# Substitutions in a minibinder against a Corynebacterium ArsR-family regulator

The binder covered a surface of a Corynebacterium ArsR-family transcriptional regulator formed by a helix, two strands and their adjoining loops. This surface combined exposed nonpolar side chains with polar and positively charged ones. The binder was a helical protein of 87 residues.

Target sequence: MPNTLPTADELKNAEHLFSALDSPLRLRILILLADRGHFVHELVGKLEKSQPLISQHLRVLKSAGLVRSERSGREVIYSLSSPKSIRLITTAAKLEEELMAASES

Starting binder sequence: KSEIDELMDEYAEEFGEYEPFALYLFEFLIDNGITLKNAKVSTIEKVAKDYEKVLIDSGGSEEDVEDMRKQAKQALDFLKKKIKEAQ

Predicted complex (target, then binder):
């Protein structure tokens, strides 16, 4: 069976990614970025959390490669690195729904 | 191009992309009319301390705070050097 299962190194990469996604707030940030990039202050306003907290979560997402940043004047816009992150989240949510439905029957 | 804009460019050249604390600190300088010639080290150290407190009070983890402290040390060391050179 050629290359259908991840290697040990690929599992470490997946673990890093899942760790970055293991936060309700980081998931909400990614969903807000789904349709366009946002300045930090926009995320602060929409999520009603402190700027230091939002900024720290953005660092975690950026370190995992899930978001990128770009300077716009004196501010920074954060955007998704790939729409695949949204598909991953959506797939995980749908899978959980399917698993819960199966366990109830 | 303002003095702070030049500092931001120098910071990015030396350390890569901006870090969240560094951006916050540069904006603080602009918003408060602080220049390299009128800056006090105690002021920028207080900015870092206040930022950390808000992070903790809003639910930042121990790992978040440790990372923020590393960011702050880098940004503060950069600015302290620039302040010393200008004064």
């Amino acid at each position: 069976m050629p290359n259908t299962l991840p290697t040990a190194d690929e599992l470490k990469n997946a673990e890093h990614l899942f760790s970055a996604l293991d936060s309700p707030l980081r998931l909400r940030i990614l969903i807000l970025l789904a349709d366009r990039g946002h300045f930090v202050h926009e995320l602060v306003g929409k999520l009603e959390k402190s700027q230091p907290l939002i900024s720290q979560h953005l660092r975690v997402l950026k370190s995992a490669g899930l978001v990128r940043s770009e300077r716009s004047g004196r501010e920074v816009i954060y955007s998704l690195s790939s729409p695949k992150s949204i598909r991953l989240i959506t797939t995980a949510a749908k899978l959980e729904e399917e698993l819960m439905a199966a366990s109830e029957s | 191009k303002s003095e702070i804009d030049e500092l931001m460019d120098e910071y990015a050249e030396e350390f890569g992309e901006y870090e969240p604390f560094a951006l916050y600190l540069f904006e603080f300088l602009i918003d408060n009319g602080i220049t390299l010639k009128n800056a006090k080290v105690s002021t920028i150290e207080k900015v870092a301390k206040d930022y950390e407190k808000v992070l903790i009070d809003s639910g930042g983890s121990e790992e978040d705070v440790e990372d923020m402290r590393k960011q702050a040390k880098q940004a503060l060391d950069f600015l302290k050097k620039k302040i010393k050179e200008a004064q």

All structures and effects on binding were computed with a model, and none was measured. Each step applied substitutions to the template, the best-scoring binder up to that point, and was judged against it. Substitutions were carried forward only where stated.

## 1. Ile30 to Glu and Asp64 to Ser

In the starting binder, Ile30 of helix 2 rested against target Arg74, and Asp64 of helix 4 against target Gln56. Changing them to Glu and Ser was predicted to impair binding greatly.

Glu30 formed a salt bridge with target Arg74, which also gained a hydrogen bond from binder Ser2. Ser64 still touched target Gln56, but binder Asp67 and Gln71 lost their hydrogen bonds to it. Those losses may have outweighed the gains, although neither substitution was tested alone.

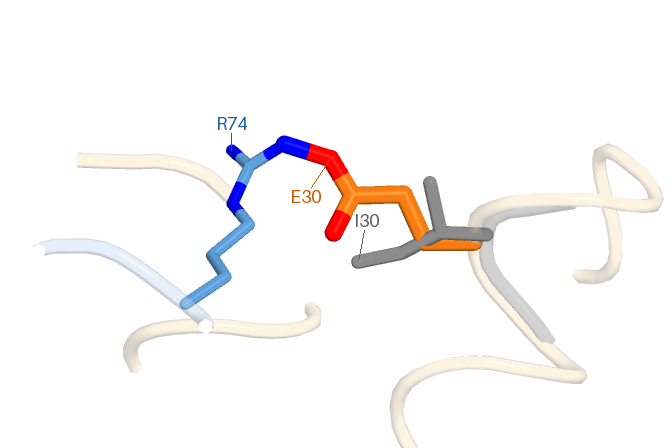
Ile30 to Glu near target Arg74, with the old side chain in gray, the new one in orange and the target in blue. These views use one predicted model apiece and draw its polar contacts as dashes; a bond that most other predictions lack is treated as absent in the text.

## 2. Pro20 to Gly

Binder Pro20, in the loop between helices 1 and 2, lay against Ser55 and Arg59 of the target helix. With Gly in its place, the variant scored far below the template.

The binder could not be placed reliably on the target. Glycine lacks both the nonpolar ring and the rigidity of proline, and in this sequence background the loop may have needed one or both.

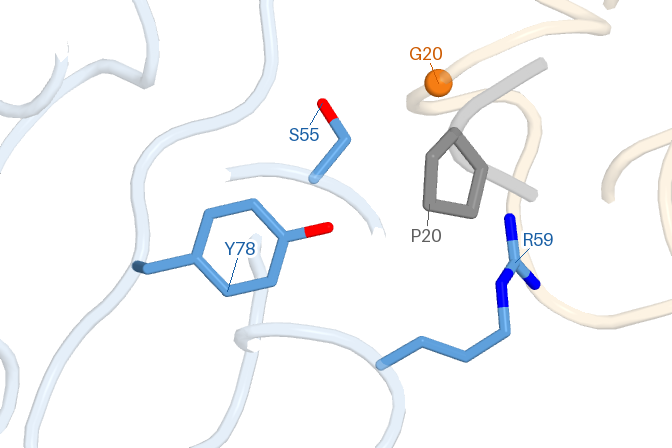
Pro20 to Gly, with target Ser55, Arg59 and Tyr78.

## 3. Tyr18 to Val

Tyr18, in the same binder loop, leaned on target Arg71 and hydrogen-bonded to it. Predicted binding was stronger with Val, and this variant became the template.

Val18 kept the contact with target Arg71 without the hydrogen bond, and binder Leu23 gained a contact with target Arg74. The hydroxyl thus appeared dispensable, and the smaller side chain may have let the binder settle better against the target's strands and loop.

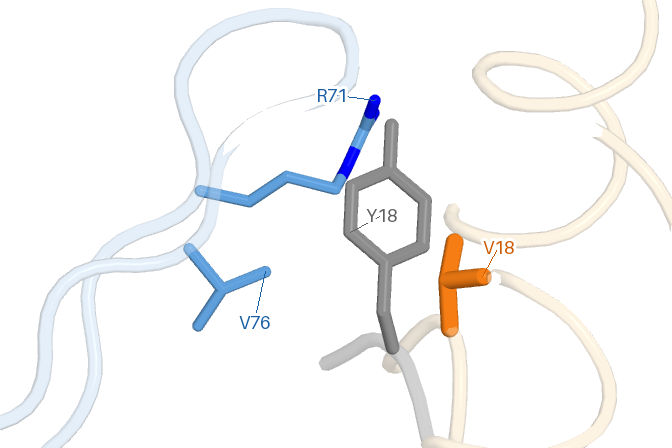
Tyr18 to Val, with target Arg71 and Val76.

## 4. Asp64 to Glu and Met68 to Phe

Both helix 4 positions faced target Gln56, which Asp64 contacted and Met68 only grazed. The variant with Glu and Phe scored below the template.

Glu64 made a backbone hydrogen bond with target Gln56, while Phe68 remained peripheral. Binder Tyr51 gained a hydrogen bond to target Ser55, but binder Gln71 lost its bond to target Gln56, and binder Pro20 lost contact with target Arg59. The larger side chains may have shifted the fit along the target helix.

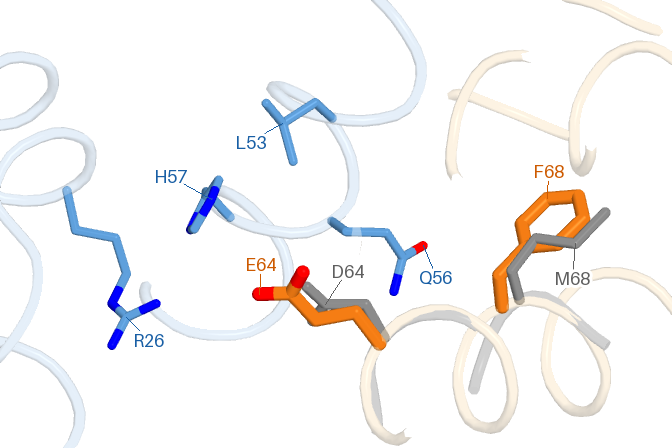
Asp64 to Glu and Met68 to Phe, with target Arg26, Leu53, Gln56 and His57.

## 5. Val54 to Glu

Val54 of binder helix 3 sat against target Pro52. Substituting Glu left predicted binding essentially unchanged, and the template kept Val.

Glu54 touched both Pro52 and Ser50 of the target. Its methylene groups probably stood in for the nonpolar surface of valine.

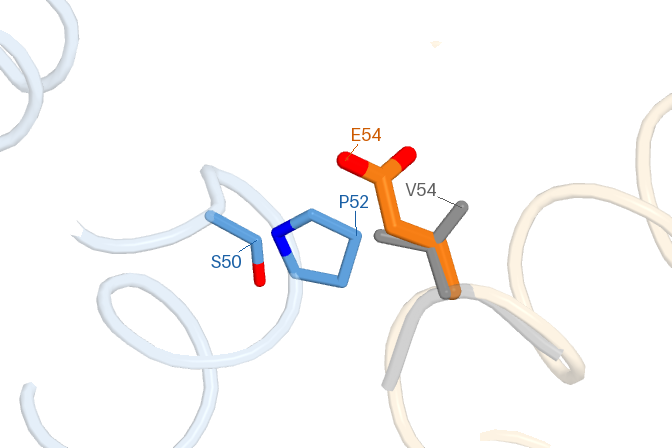
Val54 to Glu, with target Ser50 and Pro52.

## 6. Met8 to Lys

In the template, Met8 of helix 1 made only glancing contact with target Arg71, Gly73 and Arg74. Predicted binding was much weaker with Lys.

No dependable arrangement of the complex emerged. Repulsion between the added positive charge and the two target arginines was a plausible cause.

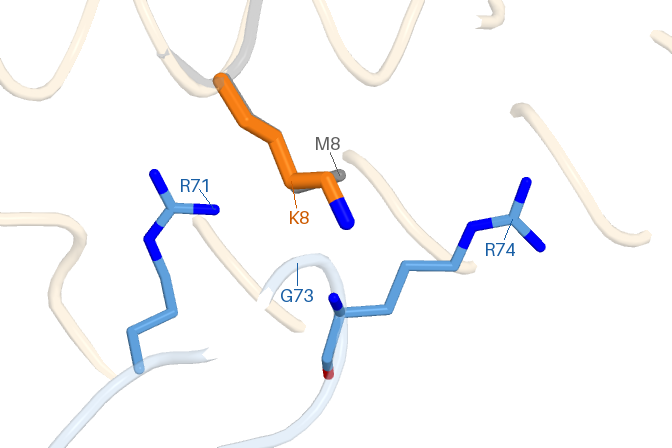
Met8 to Lys, with the variant overlaid on the earlier design's pose near target Arg71, Gly73 and Arg74.

## 7. Glu19 to Arg

Binder loop residue Glu19 lay just within reach of target Arg59. Reversing its charge with Arg was predicted to impair binding severely.

The binder's position became uncertain, so no new contacts could be assigned. A positive side chain was probably ill suited to this basic part of the target.

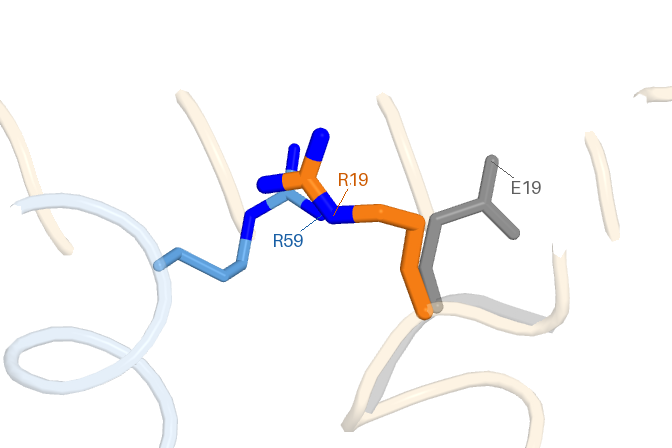
Glu19 to Arg, with the variant overlaid on the earlier design's pose near target Arg59.

## 8. Glu19 to Lys and Gln71 to Arg

Binder Glu19 grazed target Arg59, while Gln71 of binder helix 4 lay against that arginine and hydrogen-bonded to target Gln56. With Lys and Arg at these positions, the design scored far below the template.

The binder adopted a different pose, in which its new Arg71 formed a salt bridge with target Asp35 and its Lys19 had no consistent partner. Two added positive charges near target Arg59 may have disfavored the original placement.

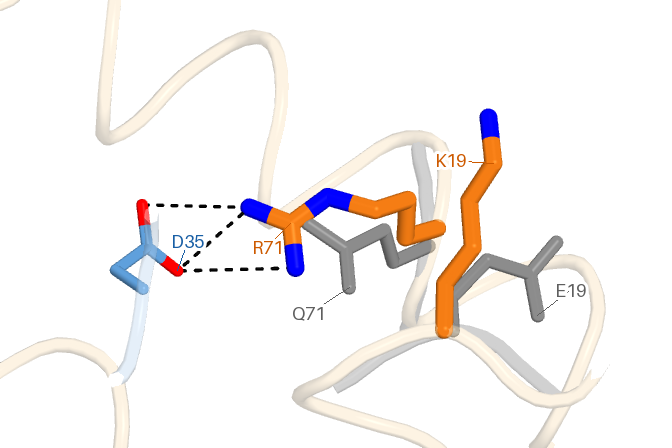
Gln71 to Arg and Glu19 to Lys, with target Asp35 and the old binder overlaid on the new pose.

## 9. Gly60 to Tyr

Gly60, in the loop between binder helices 3 and 4, scarcely reached target Leu53. Introducing Tyr made predicted binding much weaker.

Tyr60 contacted target Leu53, Gln56 and His57, with hydrogen bonds to the first and last, and binder Asp5 and Tyr24 also gained contacts. However, binder Leu55 came away from target Pro52 and Leu53, and binder Leu23 from target Arg74. The bulky ring seemed to have displaced packing worth more than it supplied.

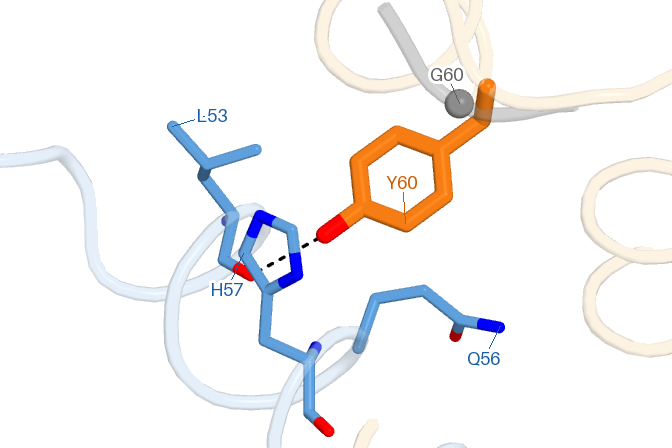
Gly60 to Tyr, with target Leu53, Gln56 and His57 and the old binder overlaid on the new pose.

## 10. Asp9 to Glu

Asp9 of binder helix 1 formed a salt bridge with target Arg71. The variant with Glu, longer by one methylene, scored below the template.

The salt bridge persisted, so the contacts did not explain the decline. The shorter acid may simply have suited the spacing better.

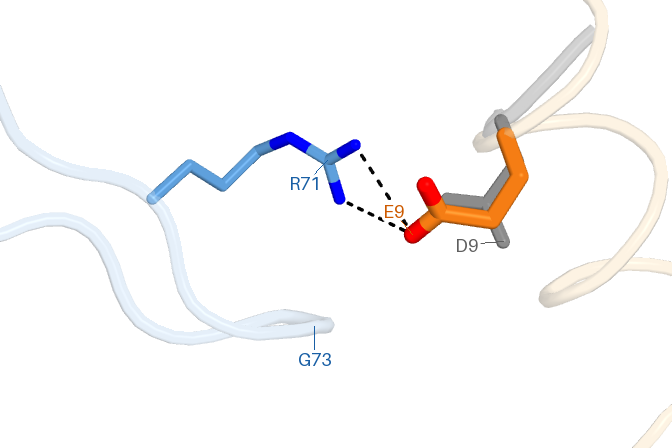
Asp9 to Glu, with target Arg71 and Gly73.

## 11. Glu19 to Asp and Leu23 to Phe

Binder Glu19 had marginal contact with target Arg59, and Leu23 of binder helix 2 nestled against target Arg74 and Val76. Together, Asp and Phe were predicted to impair binding greatly.

The complex could not be modelled with confidence. Because charge was conserved, shape was the likelier cause, through either crowding by the aromatic ring or the shorter reach of the acid.

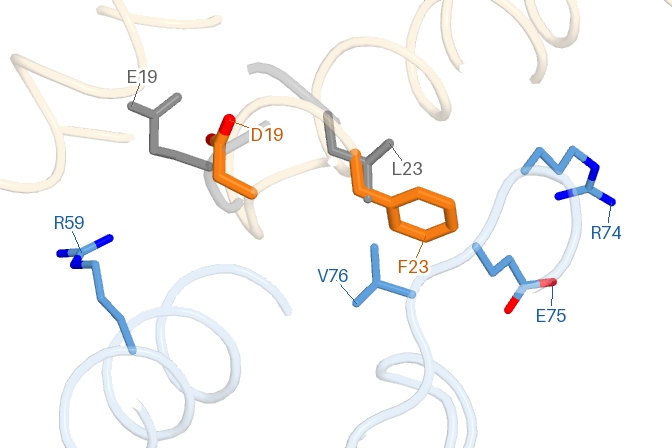
Leu23 to Phe and Glu19 to Asp, with target Arg59, Arg74, Glu75 and Val76.

## 12. Val54 to Ile and Leu55 to Ala

These neighbors in binder helix 3 both covered target Pro52, and Leu55 also reached target Leu53 and Gln56. Replacing them with Ile and Ala put the design far below the template.

No reliable pose was obtained. Truncating Leu55 probably removed important nonpolar packing, although a contribution from Ile54 could not be excluded.

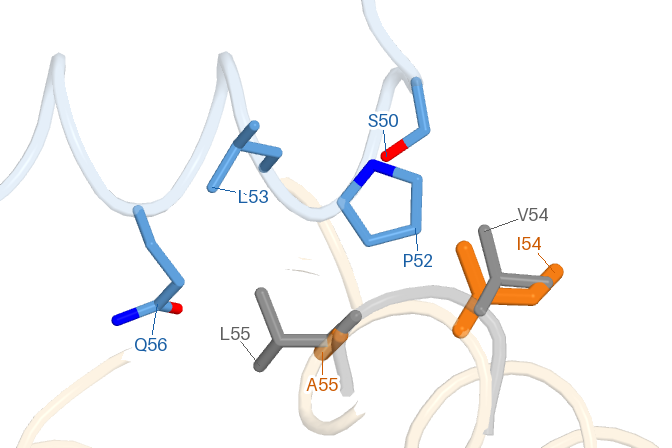
Leu55 to Ala and Val54 to Ile, with the variant overlaid on the earlier design's pose near target Ser50, Pro52, Leu53 and Gln56.

## 13. Glu17 to Arg and Val18 to Leu

In the binder's first loop, Glu17 formed salt bridges with target Arg59 and Lys62, and Val18 touched target Arg71. Predicted binding was far weaker with Arg and Leu.

The binding geometry was left unresolved. Turning two charge attractions into repulsions was the likeliest explanation, but the effect of Leu18 was not separated.

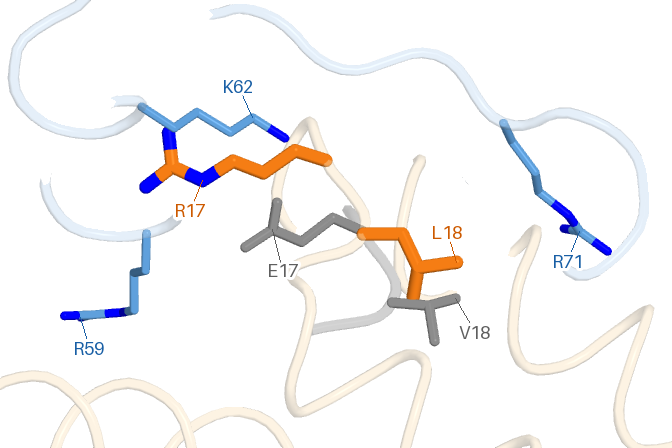
Glu17 to Arg and Val18 to Leu, with target Arg59, Lys62 and Arg71.

## 14. Met8 to Phe and Gln71 to Ala

Binder Met8 skirted target Arg71, Gly73 and Arg74, while binder Gln71 engaged target Gln56 and Arg59. The variant carrying Phe and Ala scored far below the template.

Phe8 settled against target Arg71, but binder Val18 lost its contact there, and binder Ala71 had no stable partner. Both competition for the arginine and loss of the glutamine's contacts could have contributed.

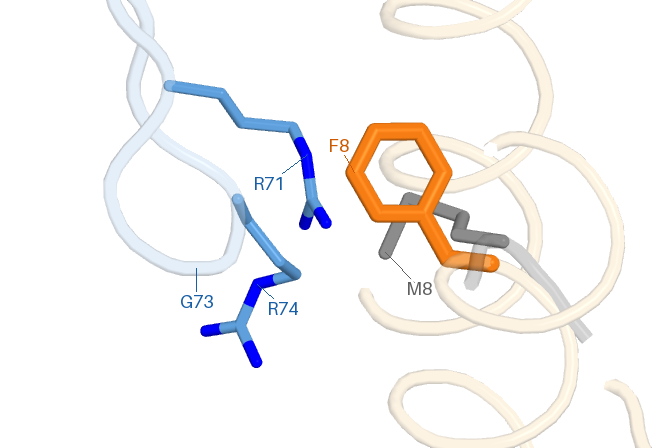
Met8 to Phe, with target Arg71, Gly73 and Arg74.

## 15. Ala12 to Lys

Ala12 of binder helix 1 lightly brushed target Arg71. Lys at this position was predicted to impair binding sharply.

The model found no convincing placement for the binder. As in step 6, a lysine near target Arg71 probably caused repulsion, and here its bulk may have added crowding.

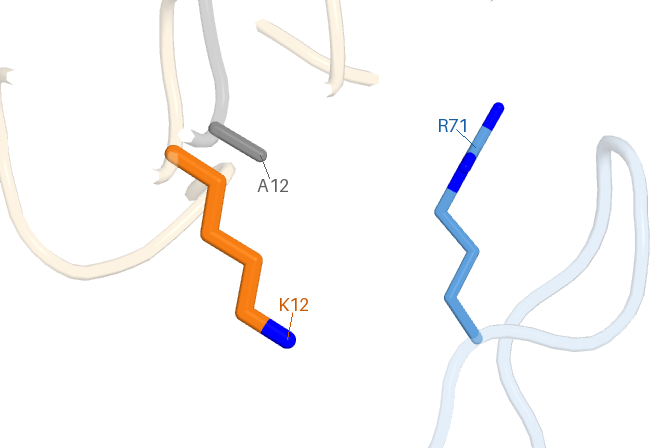
Ala12 to Lys, with target Arg71.

## 16. Val54 to Ser

Binder Val54, still resting on target Pro52, was changed to Ser. Predicted binding was weaker.

Ser54 hardly reached target Ser50 and Pro52, and binder Leu23 lost contact with target Arg74. Since Glu had been tolerated, this position appeared to need enough carbon surface to cover the proline, rather than a wholly nonpolar residue.

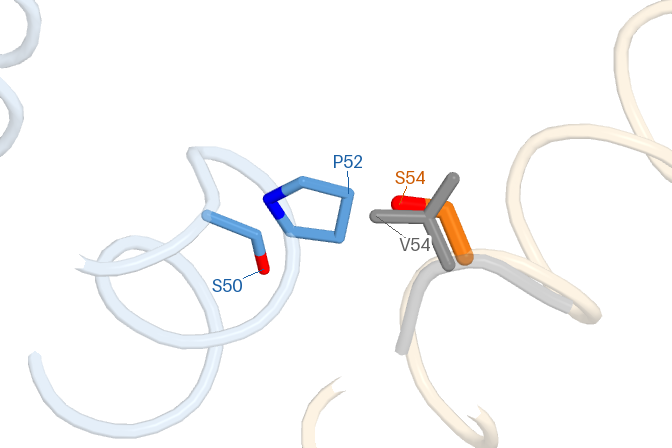
Val54 to Ser, with target Ser50 and Pro52.

## 17. Pro20 to Gly and Glu27 to Asn

Binder Pro20 lay against target Ser55 and Arg59. Glu27 of binder helix 2 only grazed target Arg74, and in the starting design it had been close to the like-charged target Glu75. With Gly and Asn, the variant scored above the template and replaced it.

Asn27 lay against target Arg74 and hydrogen-bonded to its backbone and side chain. Gly20 kept only faint contact with target Ser55, but binder Glu19 now formed a salt bridge with target Lys62 and hydrogen bonds with target Ser69 and Tyr78. Binder Asp5 lost its salt bridge to target Arg74, and binder Gln71 its hydrogen bond to target Gln56.

The neutral amide may have relieved repulsion while the more flexible loop let Glu19 reach new partners. Gly20 had scored poorly in step 2, without Val18 or Asn27, so its effect may have depended on context. Asn27 was never tested alone, and the gain could be assigned only to the pair.

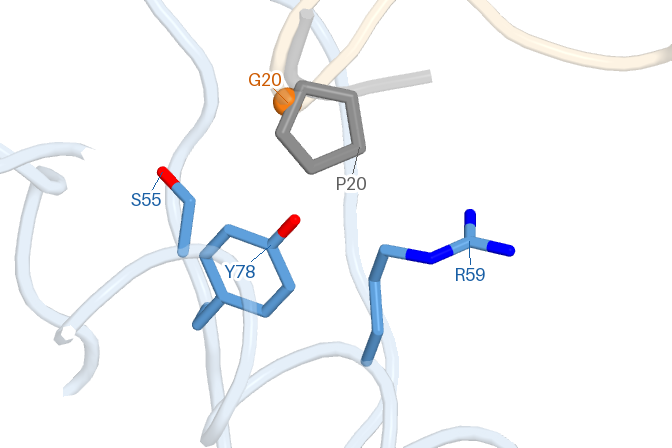
Pro20 to Gly, with target Ser55, Arg59 and Tyr78.

## 18. Glu17 to Asp

In the new template, Glu17 formed a salt bridge with target Lys62. The Asp variant scored about level with it, and Glu was retained.

Asp17 preserved the bridge, although binder Val18 lost contact with target Arg71. Negative charge seemed to matter more than length at this position.

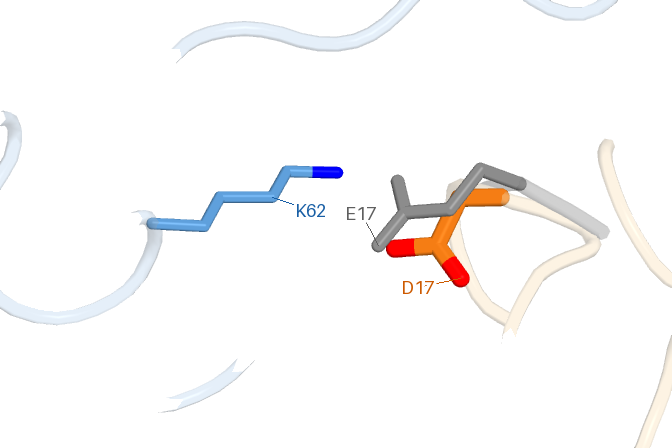
Glu17 to Asp, with target Lys62.

## 19. Val18 to Tyr and Glu19 to Lys

Binder Val18 touched target Arg71, and binder Glu19 engaged target Lys62, Ser69 and Tyr78. Restoring Tyr while introducing Lys made predicted binding much weaker.

No trustworthy pose resulted. Lys19 would have replaced a salt bridge with like charges, consistent with the other variants that were basic at this position. Tyr18, which had earlier scored below Val, may have added to the loss.

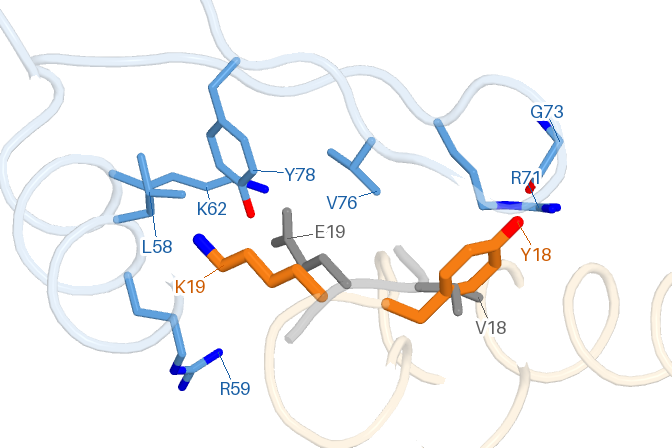
Glu19 to Lys and Val18 to Tyr, with the variant overlaid on the earlier design's pose near target residues including Arg59, Lys62, Arg71 and Tyr78.

## The final design and what the predictions favored

The best design was that of step 17, which carried Tyr18 to Val, Pro20 to Gly and Glu27 to Asn. It scored far above the starting binder, and its interface was predicted with confidence.

Final binder sequence: KSEIDELMDEYAEEFGEVEGFALYLFNFLIDNGITLKNAKVSTIEKVAKDYEKVLIDSGGSEEDVEDMRKQAKQALDFLKKKIKEAQ

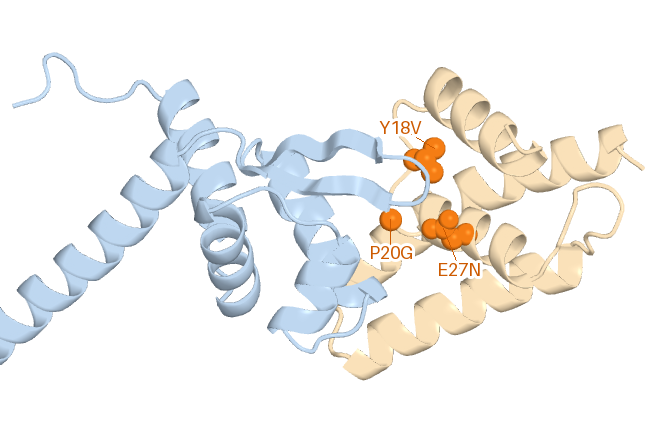
The final complex, with the target in pale blue, the binder in pale orange and the side chains that differ from the start as orange spheres.

The predictions favored acidic binder residues opposite the target's basic ones. Binder Asp9 paired with target Arg71, binder Glu17 and Glu19 with target Lys62, binder Asp31 with target Arg74, and binder Asp67 with target Arg59. Either acid served at position 17, whereas Asp was preferred at position 9.

Packing was concentrated in two patches. Binder Tyr51, Val54, Leu55 and Ser58 covered target Pro52 and Leu53, while binder Val18, Leu23 and Ile30 lay along the target from Arg71 to Val76. Binder Asp64, Asp67 and Gln71 supplied polar partners for target Gln56 and Arg59. A compact side chain was favored at binder position 18, as was a neutral hydrogen-bonding residue at 27 in combination with Gly20.

The predictions disfavored every variant that added a positive side chain at binder position 8, 12, 17, 19 or 71. They also went against Gly20 alone in the starting sequence, a bulky residue at 60, and variants that trimmed position 54 or 55. New contacts were often a poor trade when they came at the expense of existing ones along the target helix.